Mutating a minibinder against an IclR-ED domain

The surface we are looking at is a patch of largely hydrophobic strands, bordered by a helix and by loops carrying charged side chains. It belongs to an IclR-ED domain-containing protein from Micrococcaceae, and our sequence may be just one domain of that protein.

Here is the target: MEQLTANTNETSAISVWNGAEAIVVEQVASPHQVKHTAWIGTRYNKFESSSVRVFLAELPPALAADLVDSGRILRAKDDGLPEDIATHLKEVAHQAYAVNDGLSAEEEFGVSAPVRDYRGKAVGCITVSAPRSRVQKEGVKDSLVQAAQQAASEISIRLGWSASLPG

And here is the starting binder, 75 residues long: SILYRLSPRVLARLFEPLQELTAVADPESGERFLQRLRARFQEIEAEAGSADEIDARADAVLDELEAEVERWRRQ

The predicted pose of the binder on its target:
């Protein structure tokens, strides 16, 4: 079974980017009674959001910086992320995921990975969300990162994306 | 999720119109439309017995999505 929620028992979501916000367009809730839930239509415009950083990392660096500098993307000075946005987003682009480990809410953990089409363009992202109490055991956060990347890669391959660089 | 049951062709039709809808529709109207789309896909997932039926019904839902995007663009 390759369904992200079935593999992790945590809430999964798919988001798209409208130019300034990440918007949830599909979600599958965790079977746990205590769970993170992202409603369809929920909009994220904060830099600490893992989905927002995945999409920002896909933009030209000057555009991403302008979205933050203009206040279209909100960034609190004490959000625990590096002040150097360009370097951080370069790391996000390279590793192909971003994590929000209690930065928005102390009890919430989220990881996002890009969904790419045949052009290599990020047309969406996959997010796994869980309460931080369930991810404290050694290796669990890493397993959720890997699960989000796997799910994103599987959808991307079905959209015609090639992970290898044959040419 | 229905996403893993859609053919690659139908799945590829999905993402760009969703991005466009979220860019052109006002937030409340866009949210309501997305919830209706999800309900339609949930019905397909629950009712359809074959991959061909899933694709055909999903194509019809995507036609509605593309029409909704075009409706907002005309405004």
């Amino acid at each position: 079974m390759e369904q992200l929620t079935a593999n992790t028992n945590e809430t999964s979501a798919i988001s798209v980017w409208n130019g300034a916000e990440a918007i949830v367009v599909e979600q599958v809730a965790s079977p746990h009674q205590v769970k993170h839930t992202a409603w369809i239509g929920t909009r994220y415009n904060k830099f600490e959001s893992s989905s927002v950083r995945v999409f920002l990392a896909e933009l030209p660096p000057a555009l991403a910086a302008d979205l933050v500098d203009s206040g279209r993307i909100l960034r609190a000075k004490d959000d625990g992320l590096p002040e150097d946005i360009a370097t951080h987003l370069k790391e996000v682009a390279h590793q192909a995921y971003a994590v929000n480990d209690g930065l928005s809410a102390e009890e919430e953990f989220g990881v996002s990975a890009p969904v790419r089409d045949y052009r290599g363009k990020a047309v969406g992202c996959i997010t796994v969300s869980a309460p931080r109490s369930r991810v404290q055991k050694e290796g669990v956060k890493d397993s959720l990162v890997q699960a989000a990347q796997q799910a994103a890669s599987e959808i991307s391959i079905r959209l015609g994306w090639s992970a290898s660089l044959p040419g | 999720s229905i996403l893993y049951r859609l053919s690659p062709r139908v799945l590829a039709r999905l993402f760009e119109p969703l991005q466009e809808l979220t860019a052109v529709a006002d937030p409340e109207s866009g949210e309501r439309f997305l919830q209706r789309l999800r309900a339609r896909f949930q019905e397909i997932e629950a009712e359809a017995g074959s991959a061909d039926e899933i694709d055909a019904r999903a194509d019809a839902v995507l036609d509605e999505l593309e029409a909704e995007v075009e409706r907002w663009r005309r405004q």

The binder covered this surface with its N-terminal loop and first two helices. No affinity was measured here; the structures and the binding outcomes are all predictions. Each trial placed mutations in the running best, initially the starting binder.

Trial 1. We began with p.Leu18Ala/p.Thr22Val, in the binder's first helix. Leu18 had rested against the target's Val25, while Thr22 touched its Ile23 and made a backbone hydrogen bond to its Asn18. With this pair introduced, binding was predicted to weaken, and we kept the starting design. The variant could not be placed reliably, so we had no new contacts to inspect. Alanine may have left a hollow over the target's strands, although either mutation could have been responsible.

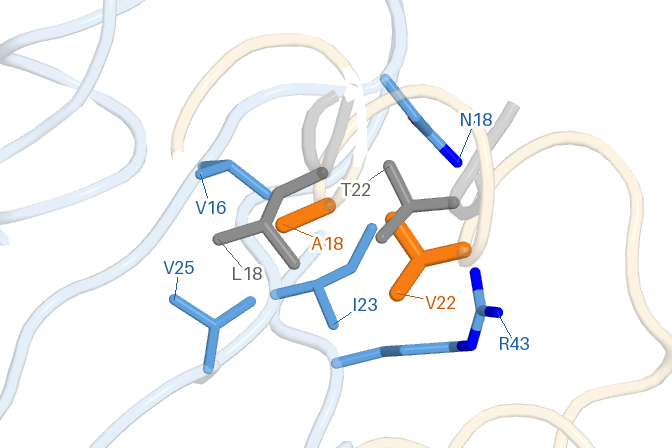
Binder mutations p.Leu18Ala/p.Thr22Val near target Val16, Asn18, Ile23 and Val25, with old side chains gray, new ones orange and target residues blue. Each close-up shows one of several predicted models, with close polar atoms joined by dashes; the text goes by what most predictions agree on, which may be fewer bonds.

Trial 2. Next came p.Tyr4Ile/p.Ala12Met. In the binder's loop, Tyr4 had leaned on target Ile155, and in the first helix Ala12 only grazed target Leu159. This binder was a weaker predicted hit than the running best and was dropped. Ile4 made a backbone hydrogen bond to target Arg158 but no longer lay against Ile155, while Met12 reached target Tyr118 and Leu159. Perhaps the aromatic ring had been worth more than the added contacts.

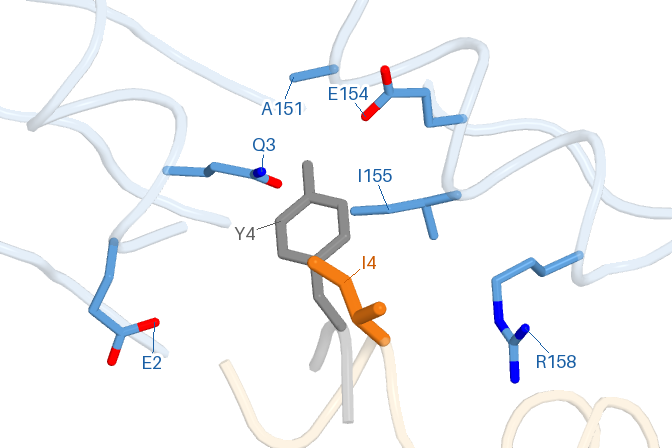
Binder mutation p.Tyr4Ile near target Ala151, Glu154, Ile155 and Arg158.

Trial 3. The pair here was p.Leu3Val/p.Thr22Val. Binder Leu3 had touched target Ile14, with a backbone hydrogen bond to Arg158, and Thr22 still sat by the target's Asn18 and Ile23. Incorporating both was expected to boost affinity, and they entered the running best. Val3 kept the hydrogen bond and met target Ile155, while Val22 nestled against target Val16, Asn18 and Ile23. Valine resembles threonine with a methyl in place of the hydroxyl, which plausibly suited those greasy neighbours. It also made Ala18 the likelier culprit in the first trial.

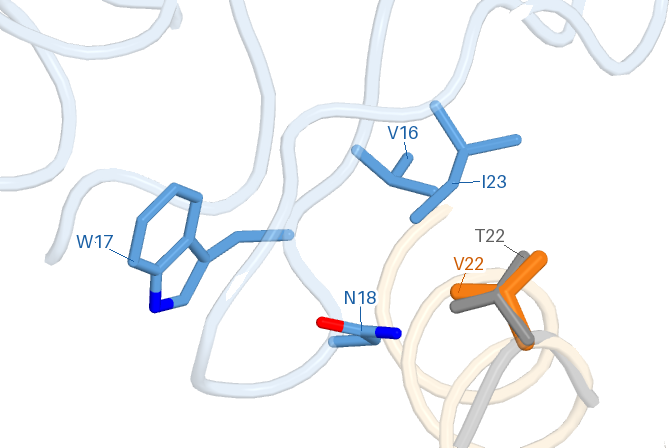
Binder mutation p.Thr22Val near target Val16, Trp17, Asn18 and Ile23.

Trial 4. Then we had p.Arg5Lys/p.Glu16Asp. Binder Arg5 had no lasting target contact; Glu16, on the first helix, formed salt bridges with target Arg119 and Lys121, close to the like-charged Asp117. The model expected binding to rise, and both mutations were carried forward. Lys5 remained unengaged. Asp16 kept the Arg119 bridge, lost Lys121 and was still near Asp117. Binder Gln19 meanwhile traded packing against target Val16 and Val123 for contact with Trp17, including a hydrogen bond to its backbone. That rearrangement may have helped, but the contacts offered no clear explanation.

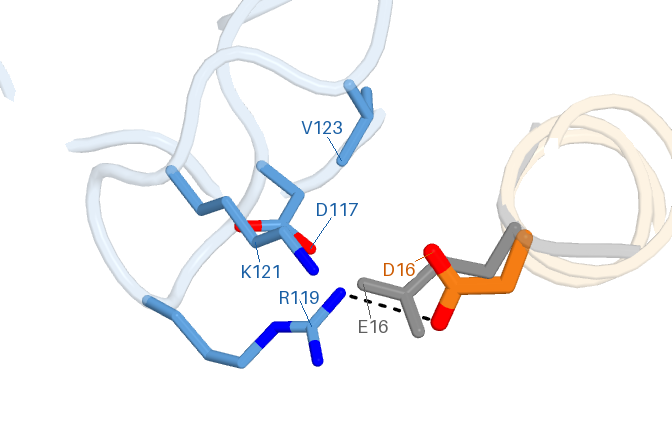
Binder mutation p.Glu16Asp near target Asp117, Arg119 and Lys121.

Trial 5. Now consider p.Leu11Val/p.Arg38Met. Binder Leu11 had lain against target Arg158 and Leu159. Arg38, on the second helix, formed a salt bridge with target Glu26, hydrogen-bonded to the Gln27 backbone and touched Ile40. With these substitutions, predicted binding weakened, and the running best stood. Val11 reached only Leu159, Met38 retained only Ile40, and binder Val3 lost its hydrogen bond to Arg158. Methionine offers little to a carboxylate, so leaving Glu26 without this polar partner probably cost something, as may shortening the leucine.

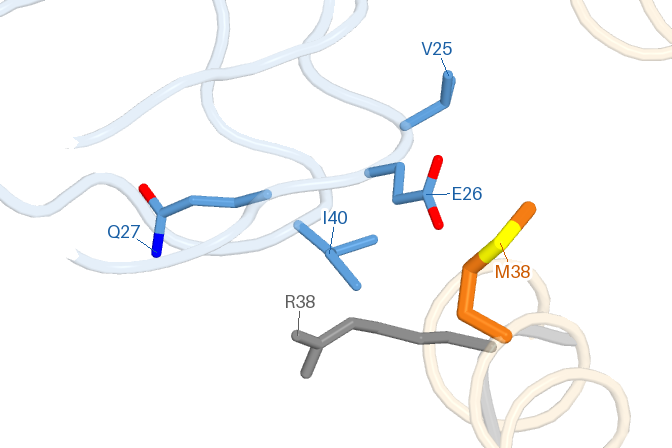
Binder mutation p.Arg38Met near target Glu26, Gln27 and Ile40.

Trial 6. This trial combined p.Val3Pro/p.Phe15Leu. Binder Val3 had touched target Ile14 and Ile155 and bonded to Arg158, while Phe15 sat among target Ile14, Val123, Ile155 and Leu159. The variant was modelled as a far weaker hit than the running best and was discarded. The binder shifted: Pro3 merely brushed target Glu2, Leu15 met only Ile14 and Val115, and the backbone hydrogen bond of binder Leu6 moved from Arg158 to Glu26. Proline may have distorted the loop, and leucine probably filled the hydrophobic pocket less completely.

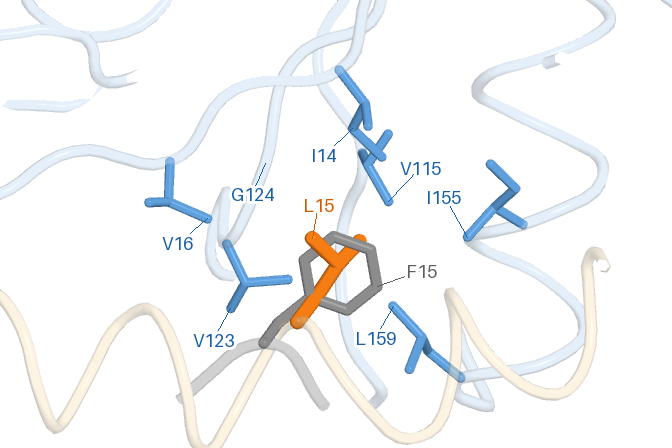
Binder mutation p.Phe15Leu among target Ile14, Val115, Val123, Ile155 and Leu159.

Trial 7. Both mutations in p.Ser1Val/p.Leu6Glu fell in the binder's loop. Ser1 had touched target Met1 and made hydrogen bonds to Glu2 and Glu26; Leu6 bonded through its backbone to target Arg158. Incorporating them was predicted to reduce affinity sharply, so neither was kept. No trustworthy arrangement emerged. Valine lacks serine's hydroxyl, and a charge at position 6 might have unsettled the loop, but we could not separate those effects.

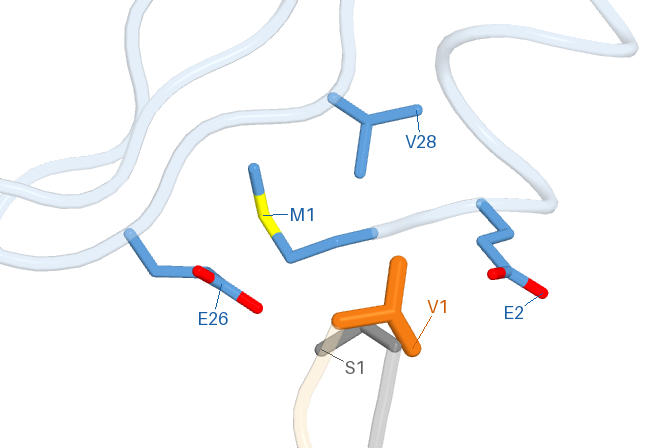
Binder mutation p.Ser1Val near target Met1, Glu2, Glu26 and Val28.

Trial 8. We turned to p.Leu18Trp/p.Glu31Ala. Binder Leu18 had covered target Val16 and Val25, and Glu31, on the second helix, lay against target Gly41. The model expected binding to rise, and this became the running best. Trp18 kept both valines and extended to target Glu26, while Ala31 only skimmed Ile40 and Gly41. Elsewhere, binder Phe15 gained target Val115 and Gly124, and binder Gln35 hydrogen-bonded to the Ile40 backbone. The broad indole probably covered the strands better, consistent with alanine's poor showing there, although trimming Glu31 may also have let the binder settle.

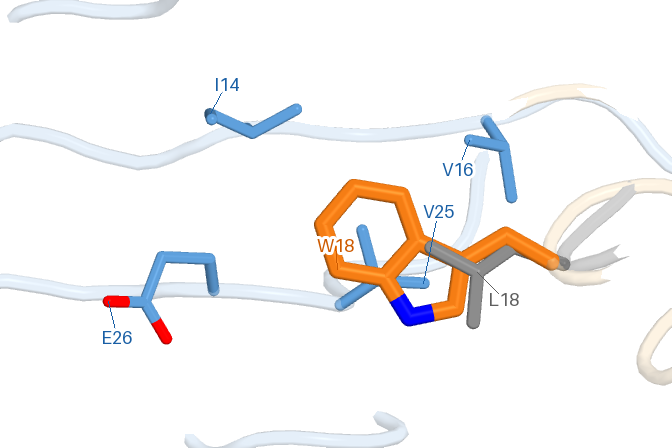
Binder mutation p.Leu18Trp near target Ile14, Val16, Val25 and Glu26.

Trial 9. Here the set was p.Lys5Arg/p.Ala23Arg/p.Arg38Ser. Binder Lys5 had been unengaged, Ala23 touched target Asn18, and Arg38 still held target Glu26, Gln27 and Ile40. With all three introduced, binding was predicted to improve, and they were carried forward, restoring the original Arg5. The arginines made only glancing contacts, Arg5 with target Met1 and Arg158, and Arg23 with Asn18. Ser38 hydrogen-bonded to Glu26. Binder Ser1 gave up its own bond to Glu26 and, along with Tyr4, settled against target Val28. Set beside the methionine variant, this suggested that position 38 needed a polar group for Glu26, though not necessarily a charge.

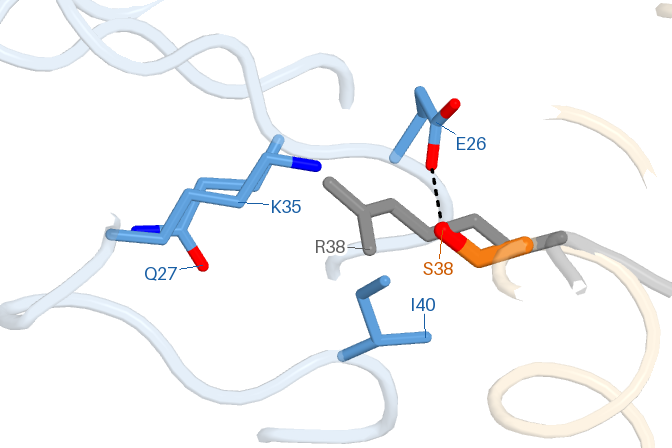
Binder mutation p.Arg38Ser near target Glu26, Gln27, Lys35 and Ile40.

Trial 10. Next was p.Phe15Tyr/p.Gln35Glu. Binder Phe15 had been enclosed by target Ile14, Val115, Val123, Gly124, Ile155 and Leu159, while Gln35 touched Ile40 and bonded to its backbone. This binder was a much weaker predicted hit than the running best, and we left it behind. Tyr15 picked up target Val16 but lost Val115, Gly124 and Ile155. Glu35 lost the hydrogen bond, and the binder's loop let go of Val28. A hydroxyl was probably unwelcome in that nonpolar pocket, and glutamate cannot donate a hydrogen bond as glutamine can.

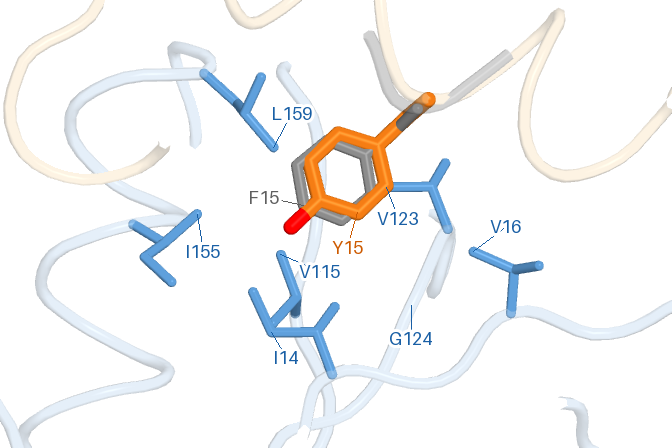
Binder mutation p.Phe15Tyr among target Ile14, Val16, Val115, Val123, Gly124, Ile155 and Leu159.

Trial 11. With p.Leu11Trp/p.Leu34Phe, a leucine on each of the first two binder helices became aromatic. Leu11 had touched target Arg158 and Leu159, and Leu34 had touched target Val25. Incorporating the pair was expected to reduce affinity greatly, and it was set aside. The model found no convincing placement. Crowding at either site was a plausible cause; at position 11, neither a smaller nor a larger residue had appeared in an improved design.

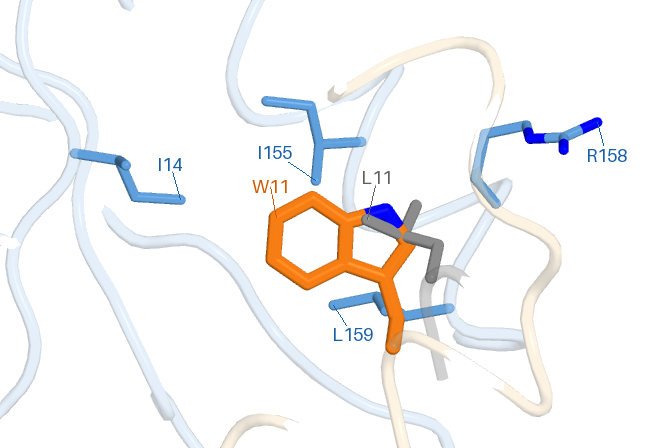
Binder mutation p.Leu11Trp near target Ile14, Ile155, Arg158 and Leu159.

Trial 12. Then came p.Gln19Val/p.Leu34Trp. Binder Gln19 had touched target Val16 and hydrogen-bonded to the Trp17 backbone, while Leu34 rested on target Val25. The model expected binding to fall steeply, so the running best remained. The position of this variant was also uncertain. Valine could not supply glutamine's side-chain hydrogen bond, and tryptophan, like phenylalanine before it, may have been too bulky at position 34.

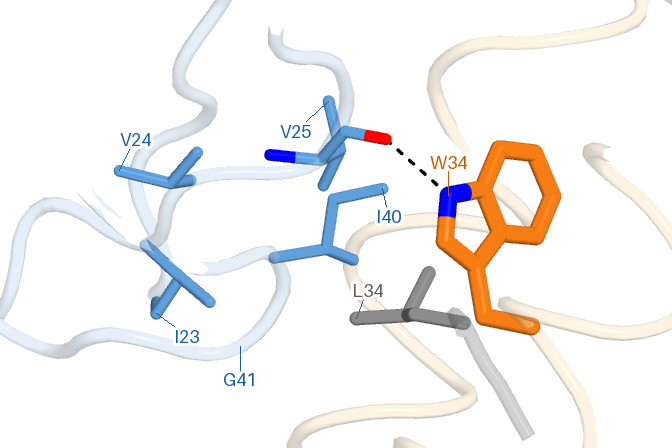
Binder mutation p.Leu34Trp near target Ile23, Val24, Val25 and Ile40.

Trial 13. Now take p.Ser1Met/p.Phe41His. Binder Ser1 had lain against target Val28, and Phe41, on the second helix, scarcely reached target Glu26. With these introduced, predicted binding weakened greatly, and neither was retained. There was no dependable complex to examine. Methionine may have been too large for the loop's tip, or histidine may have disturbed the binder's own packing; the earlier contacts did not settle it.

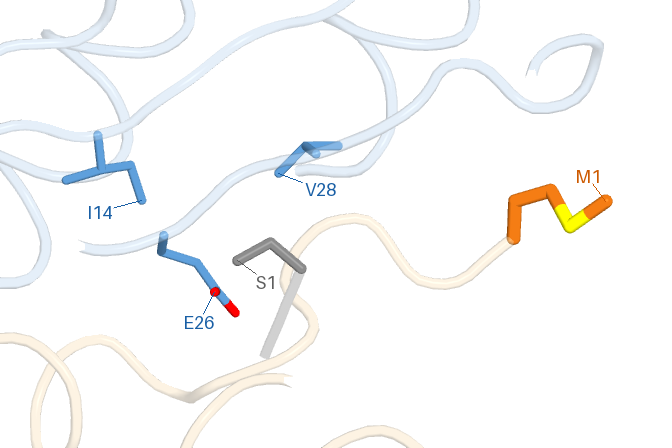
Binder mutation p.Ser1Met, laid onto the earlier design's pose, near target Ile14, Glu26 and Val28.

Trial 14. The pair p.Phe15Ser/p.Val22Pro altered the binder's first helix. Phe15 had filled the pocket between the target's strands and its Ile155 and Leu159, and Val22 touched target Val16, Asn18 and Ile23. The variant was computed to be a far weaker hit than the running best and was dropped. It could not be positioned with confidence. Serine would presumably have left the pocket mostly empty, and proline could have disrupted the helix.

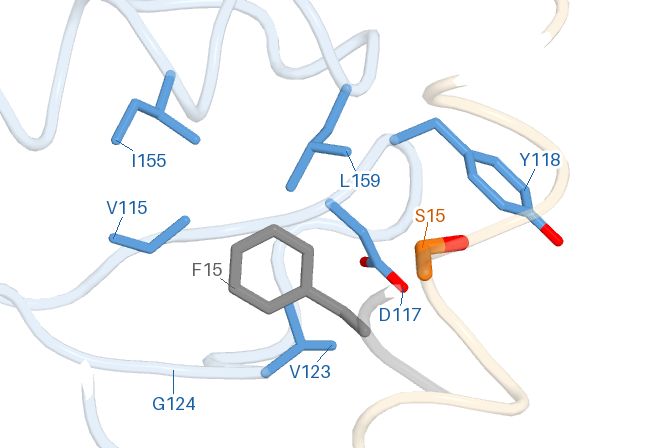
Binder mutation p.Phe15Ser among target Val115, Val123, Gly124, Ile155 and Leu159.

Trial 15. Here we had p.Ser1Ile/p.Leu6Trp/p.Gln42Glu. Binder Ser1 had touched target Val28, Leu6 made its backbone bond to target Arg158, and Gln42, on the second helix, had no persistent partner. Incorporating all three was predicted to reduce affinity severely, and they were not kept. Again no reliable placement emerged. Extra bulk may have disrupted the loop. Every larger hydrophobic residue tried at position 1 had fared badly, though always alongside other mutations.

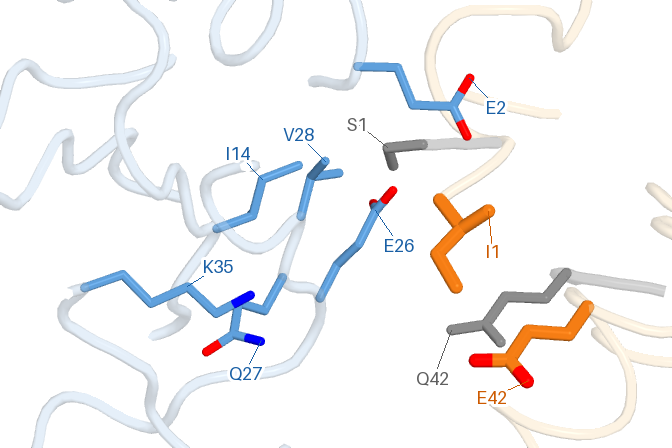
Binder mutations p.Ser1Ile/p.Gln42Glu near target Glu2, Glu26, Gln27, Val28 and Lys35.

The best design overall was therefore the one from trial 9, carrying p.Leu3Val/p.Glu16Asp/p.Leu18Trp/p.Thr22Val/p.Ala23Arg/p.Glu31Ala/p.Arg38Ser. Its predicted binding was far better than the starting binder's, and its interface was modelled with confidence.

Here is its sequence: SIVYRLSPRVLARLFDPWQELVRVADPESGARFLQRLSARFQEIEAEAGSADEIDARADAVLDELEAEVERWRRQ

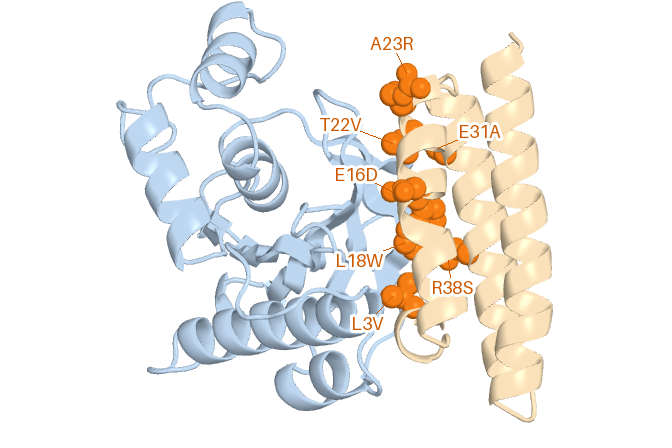
The whole final complex, with the target pale blue, the binder pale orange and the side chains that differ from the start as orange spheres.

So what did this target want? Remembering that no mutation was tested alone, the predictions favored a hydrophobic centre on the binder's first helix: Phe15 in the pocket lined by target Val123, Ile155 and Leu159, a broad Trp18 over target Val16 and Val25, and Val22 beside target Ile23. They favored medium-sized leucines at binder positions 11 and 34, and a loop with a small Ser1, an aromatic Tyr4, and backbone bonds from Val3 and Leu6 to target Arg158.

Around that centre, they favored polar partners: binder Asp16 for target Arg119, Ser38 for target Glu26, and Gln19 and Gln35 for the target's backbone at Trp17 and Ile40. They argued against replacing binder Phe15, shrinking position 18, adding bulk at positions 1, 6, 11 or 34, putting proline at 3 or 22, and removing the hydrogen-bonding groups at the rim.